# Mutational analysis of a nanobody designed against a pyridoxamine 5'-phosphate oxidase family protein

The target was a pyridoxamine 5'-phosphate oxidase family protein from an unclassified *Nocardioides*, possibly a single domain of it. The site spanned loops, strands and helices, mixing charged with aromatic side chains.

Target: MSDTGRLVDIDATESWALVGQQSVCRIAWTSGDGPVVIPVNHVVHDGALWVRTTAYSKMVREVDDVRVAVLVDDLDRTTHLGWSVQLRGIAQVHYHAEEVPEPVRALQTWAPGTRALWVELQPDQVTGRRLVADG

Starting nanobody: QVQLVESGGGLVQAGGSLRLSCAASGFTYEVWRMEWYRQAPGKEREGVARIRTDGHGTRYADSVKGRFTISRDNAKNTVYLQMNSLKPEDTAVYYCNVITIDPGYEYDSYWGQGTQVTVSA

Residues are numbered sequentially along each chain, without an antibody numbering scheme. All structures and mutational effects were computed, not measured.

Initially, the nanobody's Arg33, Arg50 and Arg59 paired with the acidic patch at target Asp64 and Asp65, and its Glu30 with target Arg61. CDR3 lay against target Tyr56, Tyr95 and Leu117, while the framework met His96, Glu98 and Glu99. Each step mutated the current lead, beginning with this design.

## 1. I99T/Y107H

In the nanobody's CDR3, Ile99 rested on target Tyr95, while Tyr107 contacted Ala55, Tyr95 and Leu117 and made a backbone hydrogen bond to Arg115. Predicted affinity decreased. Most contacts survived, but His107 no longer reached Ala55, and smaller, more polar side chains probably covered this nonpolar surface less well.

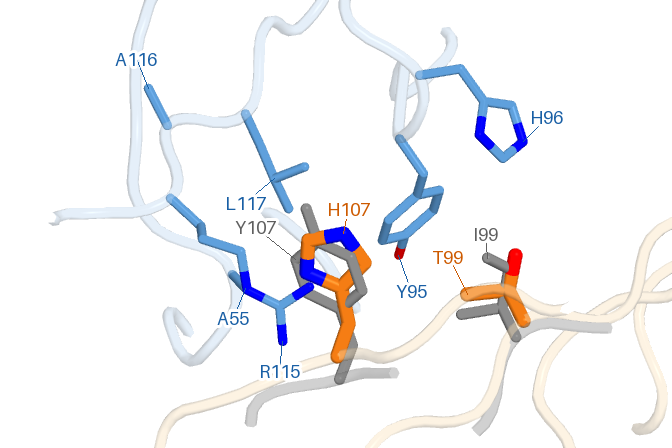
I99T/Y107H near target Ala55, Tyr95 and Leu117, with old side chains in gray, new ones in orange and target residues in blue. The close-ups each come from a single predicted structure, whose polar contacts are dashed; the text counts only contacts that most of the models share.

## 2. Y105D/D108M

Tyr105 of CDR3 lay against target Tyr56 and Arg61, whereas Asp108 only grazed Arg115. The pair was predicted to strengthen binding and became the current lead. Asp105 retained only the Tyr56 contact, and Met108 found no stable partner. An acid near Arg61 may have been favorable, but the contacts did not explain the gain.

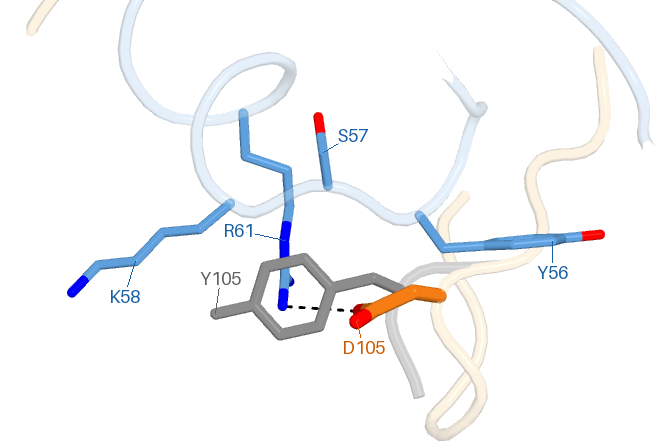
Y105D beside target Tyr56 and Arg61.

## 3. R52Y/Y107W

Arg52 of CDR2 hydrogen-bonded to the target backbone at Arg61 and Asp64, and Tyr107 sat against Tyr95, Arg115 and Leu117. Predicted affinity increased, and both mutations were carried forward. Tyr52 hydrogen-bonded to Asp64 and packed against Asp64 and Asp65, while Trp107 preserved its predecessor's contacts. Nanobody His56 also gained a bond to the Asp64 backbone. Either new ring may have buried more surface.

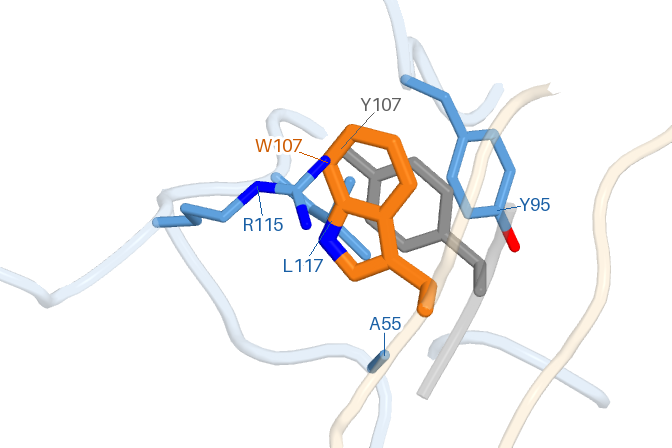
Y107W among target Ala55, Tyr95, Arg115 and Leu117.

## 4. D105S/S109F

Asp105 lightly touched target Tyr56, and Ser109, also in CDR3, hydrogen-bonded to His96. The mutations were expected to reduce affinity sharply. Ser105 packed against Tyr56 and Phe109 against His96, but the hydrogen bond was gone, as was the salt bridge from nanobody Arg50 to Asp64. The added packing apparently could not replace these polar interactions.

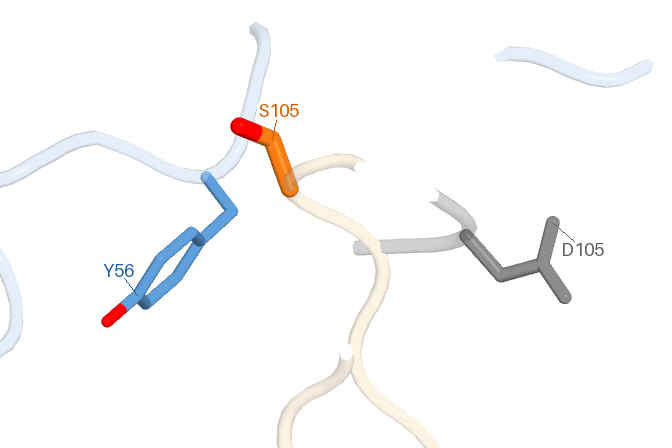
D105S near target Tyr56, with the old nanobody superimposed on the new pose.

## 5. E30K/S109F

Glu30 of CDR1 formed a salt bridge with target Arg61, and Ser109 bonded to His96. Predicted affinity fell steeply, and the complex could not be modelled reliably. Lysine would oppose the charge of Arg61, although S109F, shared with step 4, could also have been responsible.

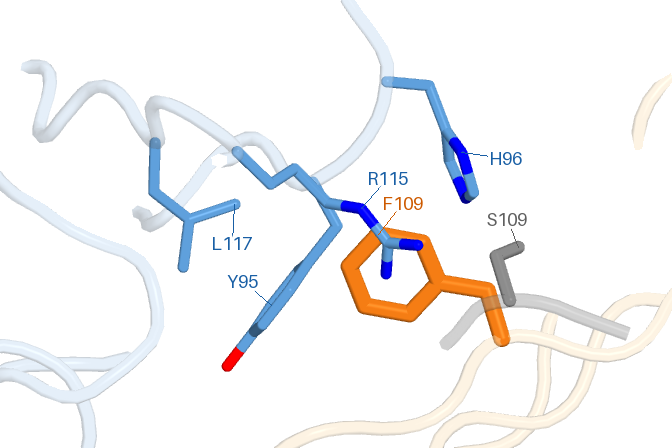
S109F near target Tyr95, His96 and Arg115.

## 6. N97G/P103L

Within CDR3, Asn97 brushed target His96, and Pro103 had no consistent partner. This variant was predicted to bind much more weakly. Neither new residue engaged the target steadily. Despite new hydrogen bonds elsewhere, nanobody Tyr37 lost its bond to His96 and Arg50 its salt bridge to Asp64. Adding glycine and removing proline may have loosened the loop.

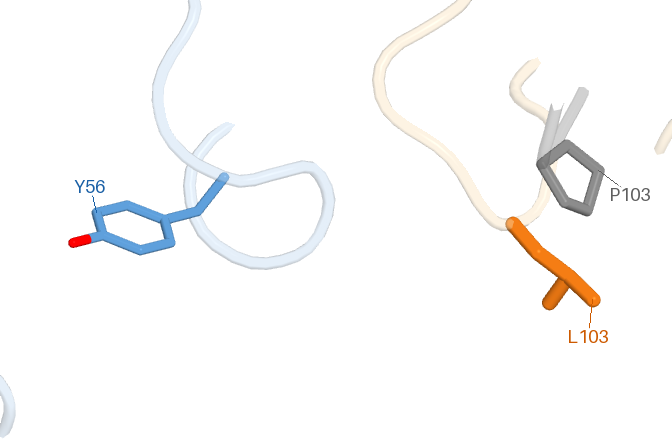
P103L near target Tyr56.

## 7. I99H/I101Y

Ile99 packed against target Tyr95, and Ile101, further along CDR3, against Arg61. A large decrease in predicted affinity followed. His99 contacted Tyr95 and His96, and Tyr101 lay against Ser57. Nanobody Trp32, Tyr37 and Arg50 lost polar contacts with Tyr95, His96 and Asp64, respectively, suggesting that one or both rings had shifted the interface.

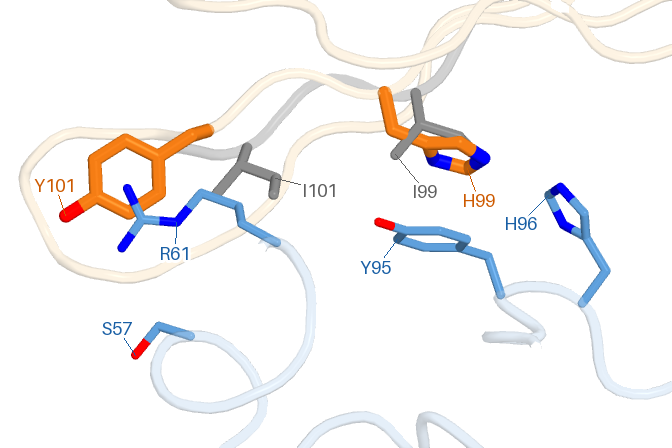
I99H/I101Y with target Ser57, Arg61, Tyr95 and His96.

## 8. E106P/W107D

Glu106 made marginal contact with target Tyr56 and Arg115, while Trp107 covered Tyr95, Arg115 and Leu117. The substitutions were predicted to weaken binding. Pro106 skimmed Arg115, and Asp107 kept only the backbone hydrogen bond to it. New packing by nanobody Pro103 and Met108 seemingly did not compensate for the missing indole.

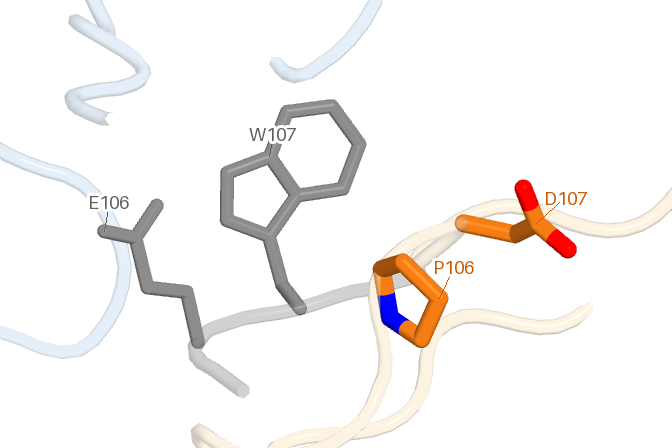
E106P/W107D, with the old nanobody superimposed on the new pose and no target residue close enough to show.

## 9. I99W

Only Ile99, which rested on target Tyr95, was changed. Predicted affinity dropped markedly, and no dependable binding pose emerged. Tryptophan was probably too bulky for the space beside Tyr95 and His96.

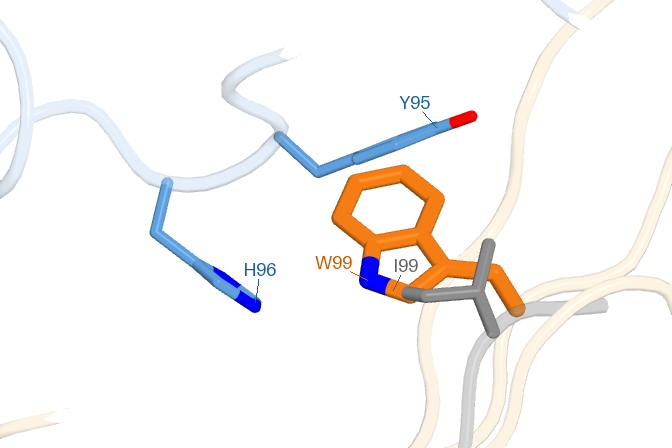
I99W beside target Tyr95 and His96.

## 10. G104S

Gly104 of CDR3 had no persistent contact with the target. Predicted affinity was essentially unchanged, and the current lead was retained. Ser104 just reached target Tyr56, consistent with a peripheral position that had room for a small side chain.

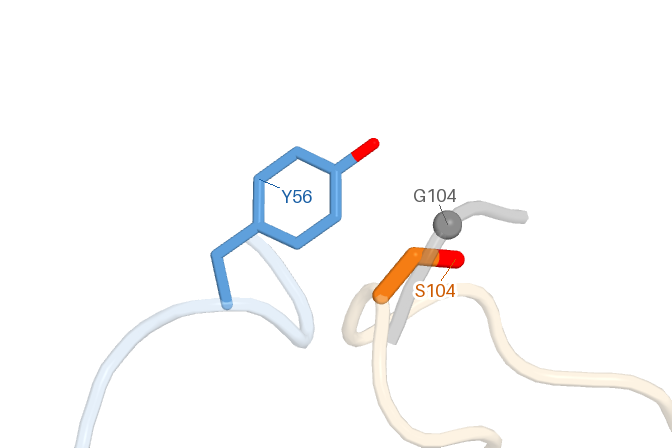
G104S near target Tyr56.

## 11. Y52K

Tyr52 hydrogen-bonded to target Asp64 and lay across Asp64 and Asp65. Lysine was expected to reduce affinity. Lys52 bonded only to the Asp64 backbone and formed no salt bridge, while nanobody His56 lost its own bond to that backbone. The ring's packing appeared more valuable than another positive charge at this acidic patch.

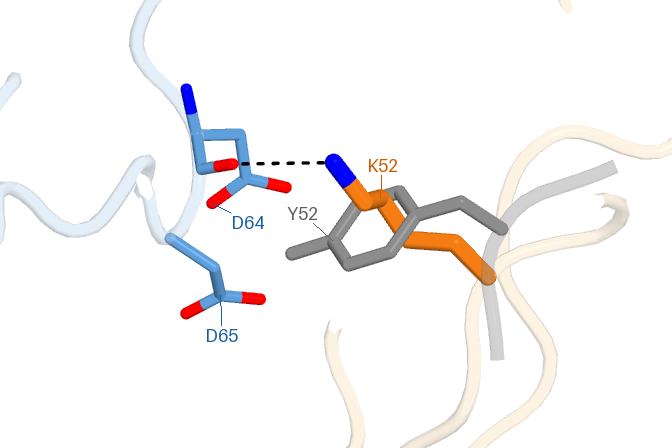
Y52K beside target Asp64 and Asp65.

## 12. I101Y

Ile101, in contact with target Arg61, was now mutated alone. The change was expected to enhance affinity and gave the new current lead. Tyr101 kept the Arg61 contact and added both packing and a hydrogen bond with Tyr95, plausibly by spanning a distance isoleucine could not. This implicated I99H, alone or in combination, in the loss at step 7.

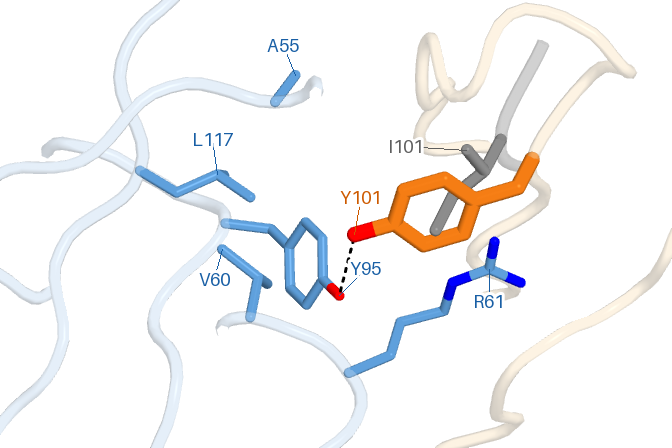
I101Y among target Val60, Arg61 and Tyr95.

## 13. Y52I/G104N

Tyr52 packed against the target's acidic patch and bonded to Asp64, while Gly104 lay at the edge of Tyr56. Binding was predicted to weaken considerably. Ile52 touched only Asp64, with no hydrogen bond, and Asn104 had no steady partner. Nanobody Arg50 and Arg59 also lost their bonds to Gln92. Removal of the phenol ring probably contributed, though G104N was not tested separately.

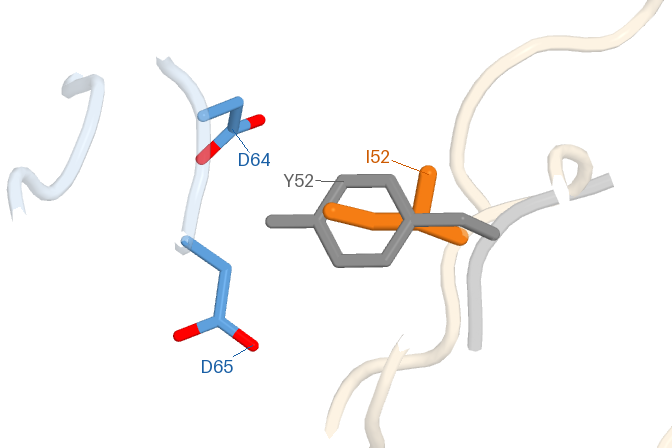
Y52I beside target Asp64 and Asp65.

## 14. Y52P/I99Y

Tyr52 engaged target Asp64 and Asp65, and Ile99 met Tyr95. Predicted affinity decreased greatly, with no trustworthy pose from which to read contacts. Proline could have distorted CDR2, and tyrosine could have crowded position 99, as tryptophan seemed to do.

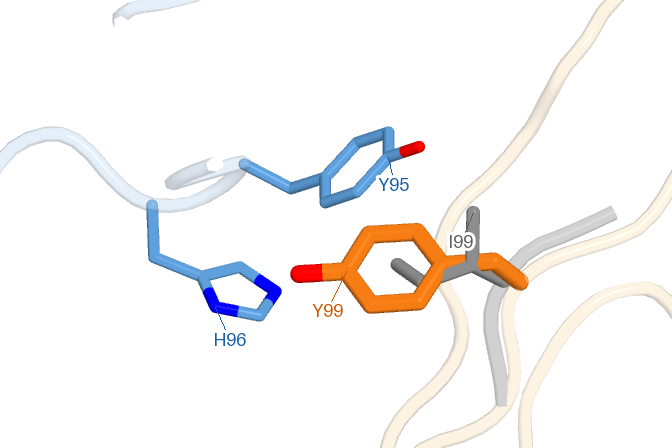
I99Y near target Tyr95 and His96, with the variant superimposed on the earlier design's pose.

## 15. I99V/G104S

Ile99 contacted target Tyr95, and Gly104 grazed Tyr56. Together, the mutations were expected to reduce affinity substantially. Val99 still touched Tyr95 and Ser104 had no stable contact, while nanobody Asp105 moved from Tyr56 to Ser57. Because G104S had been neutral in an earlier lead, the shorter side chain at position 99 was the likelier cause.

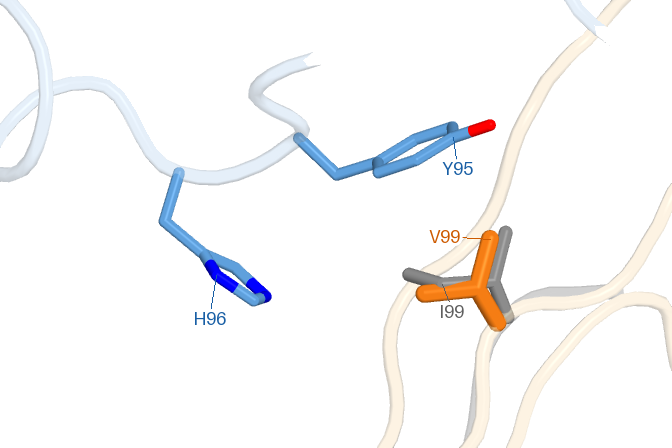
I99V beside target Tyr95 and His96.

## 16. S109P

Ser109 formed a hydrogen bond with target His96. With proline in its place, predicted affinity decreased. Pro109 only brushed His96 and Arg115. Nanobody Asn97 gained a bond to His96, but this apparently did not offset the lost serine bond or the added backbone constraint.

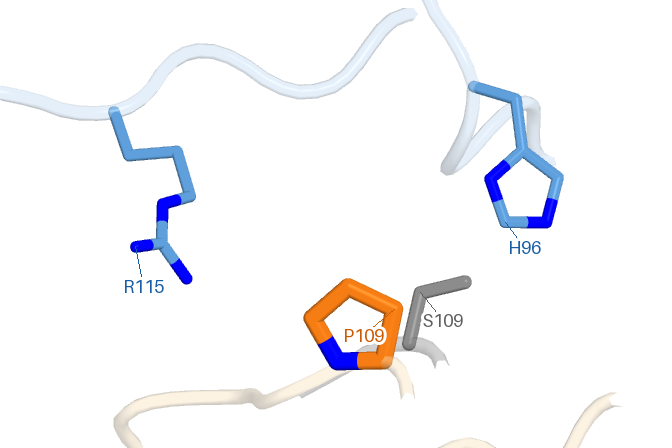
S109P near target His96 and Arg115.

## 17. D105M

In the current lead, Asp105 packed against target Tyr56 and formed a salt bridge with Arg61. Methionine left predicted affinity about the same and was not adopted. Met105 retained the Tyr56 contact without the salt bridge, suggesting that a negative charge here was dispensable.

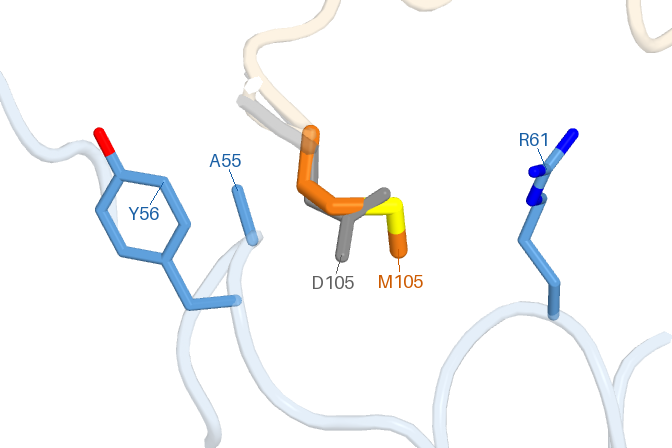
D105M with target Ala55, Tyr56 and Arg61.

## 18. Y52K/S109Q

Tyr52 lay on target Asp64 and Asp65, and Ser109 hydrogen-bonded to His96. The pair was predicted to weaken binding severely. Lys52 again reached only the Asp64 backbone, and nanobody His56 lost its bond there. Gln109 still bonded to His96, yet the loss exceeded that of Y52K alone in an earlier lead, hinting that the longer side chain fitted poorly.

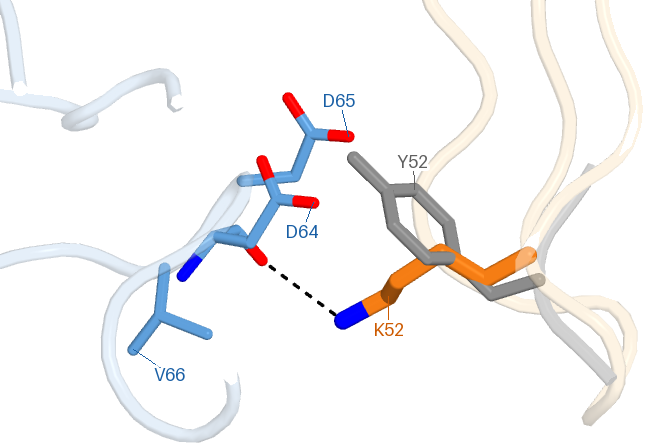
Y52K near target Asp64, Asp65 and Val66.

## The final design and the requirements of the site

The best design came from step 12. It carried R52Y/I101Y/Y105D/Y107W/D108M, had a confidently modelled interface, and was predicted to bind far more strongly than the starting nanobody.

Final nanobody: QVQLVESGGGLVQAGGSLRLSCAASGFTYEVWRMEWYRQAPGKEREGVARIYTDGHGTRYADSVKGRFTISRDNAKNTVYLQMNSLKPEDTAVYYCNVITYDPGDEWMSYWGQGTQVTVSA

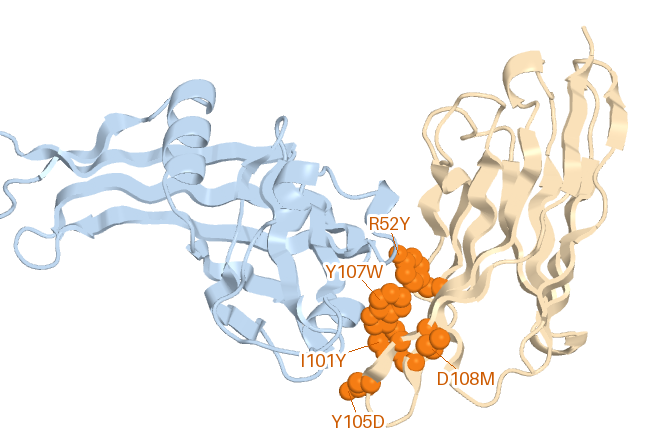
The final complex, with the target in pale blue, the nanobody in pale orange and side chains differing from the start as orange spheres.

The predictions favored surrounding target Tyr95 with well-fitted side chains: isoleucine at nanobody position 99, tyrosine at 101, reaching also to Arg61, and a large aromatic at 107, covering Ala55, Arg115 and Leu117. They also favored tyrosine at 52 against Asp64 and Asp65, and a small hydrogen-bonding serine at 109 facing His96.

Around these positions, the modelled interface retained nanobody Arg33, Arg50 and Arg59 at the acidic patch, Glu30 and Trp32 at Arg61, and framework Tyr37, Arg45 and Trp111 against His96, Glu98 and Glu99, although their individual contributions were not isolated. Positions 104 and 105 tolerated serine and methionine, respectively.

The predictions argued against resizing Ile99, removing the ring at 52, or placing proline at 109. Less certainly, since the evidence came from paired mutations, they also disfavored larger residues at 109, small polar ones at 107, a positive charge at 30, and loosening CDR3.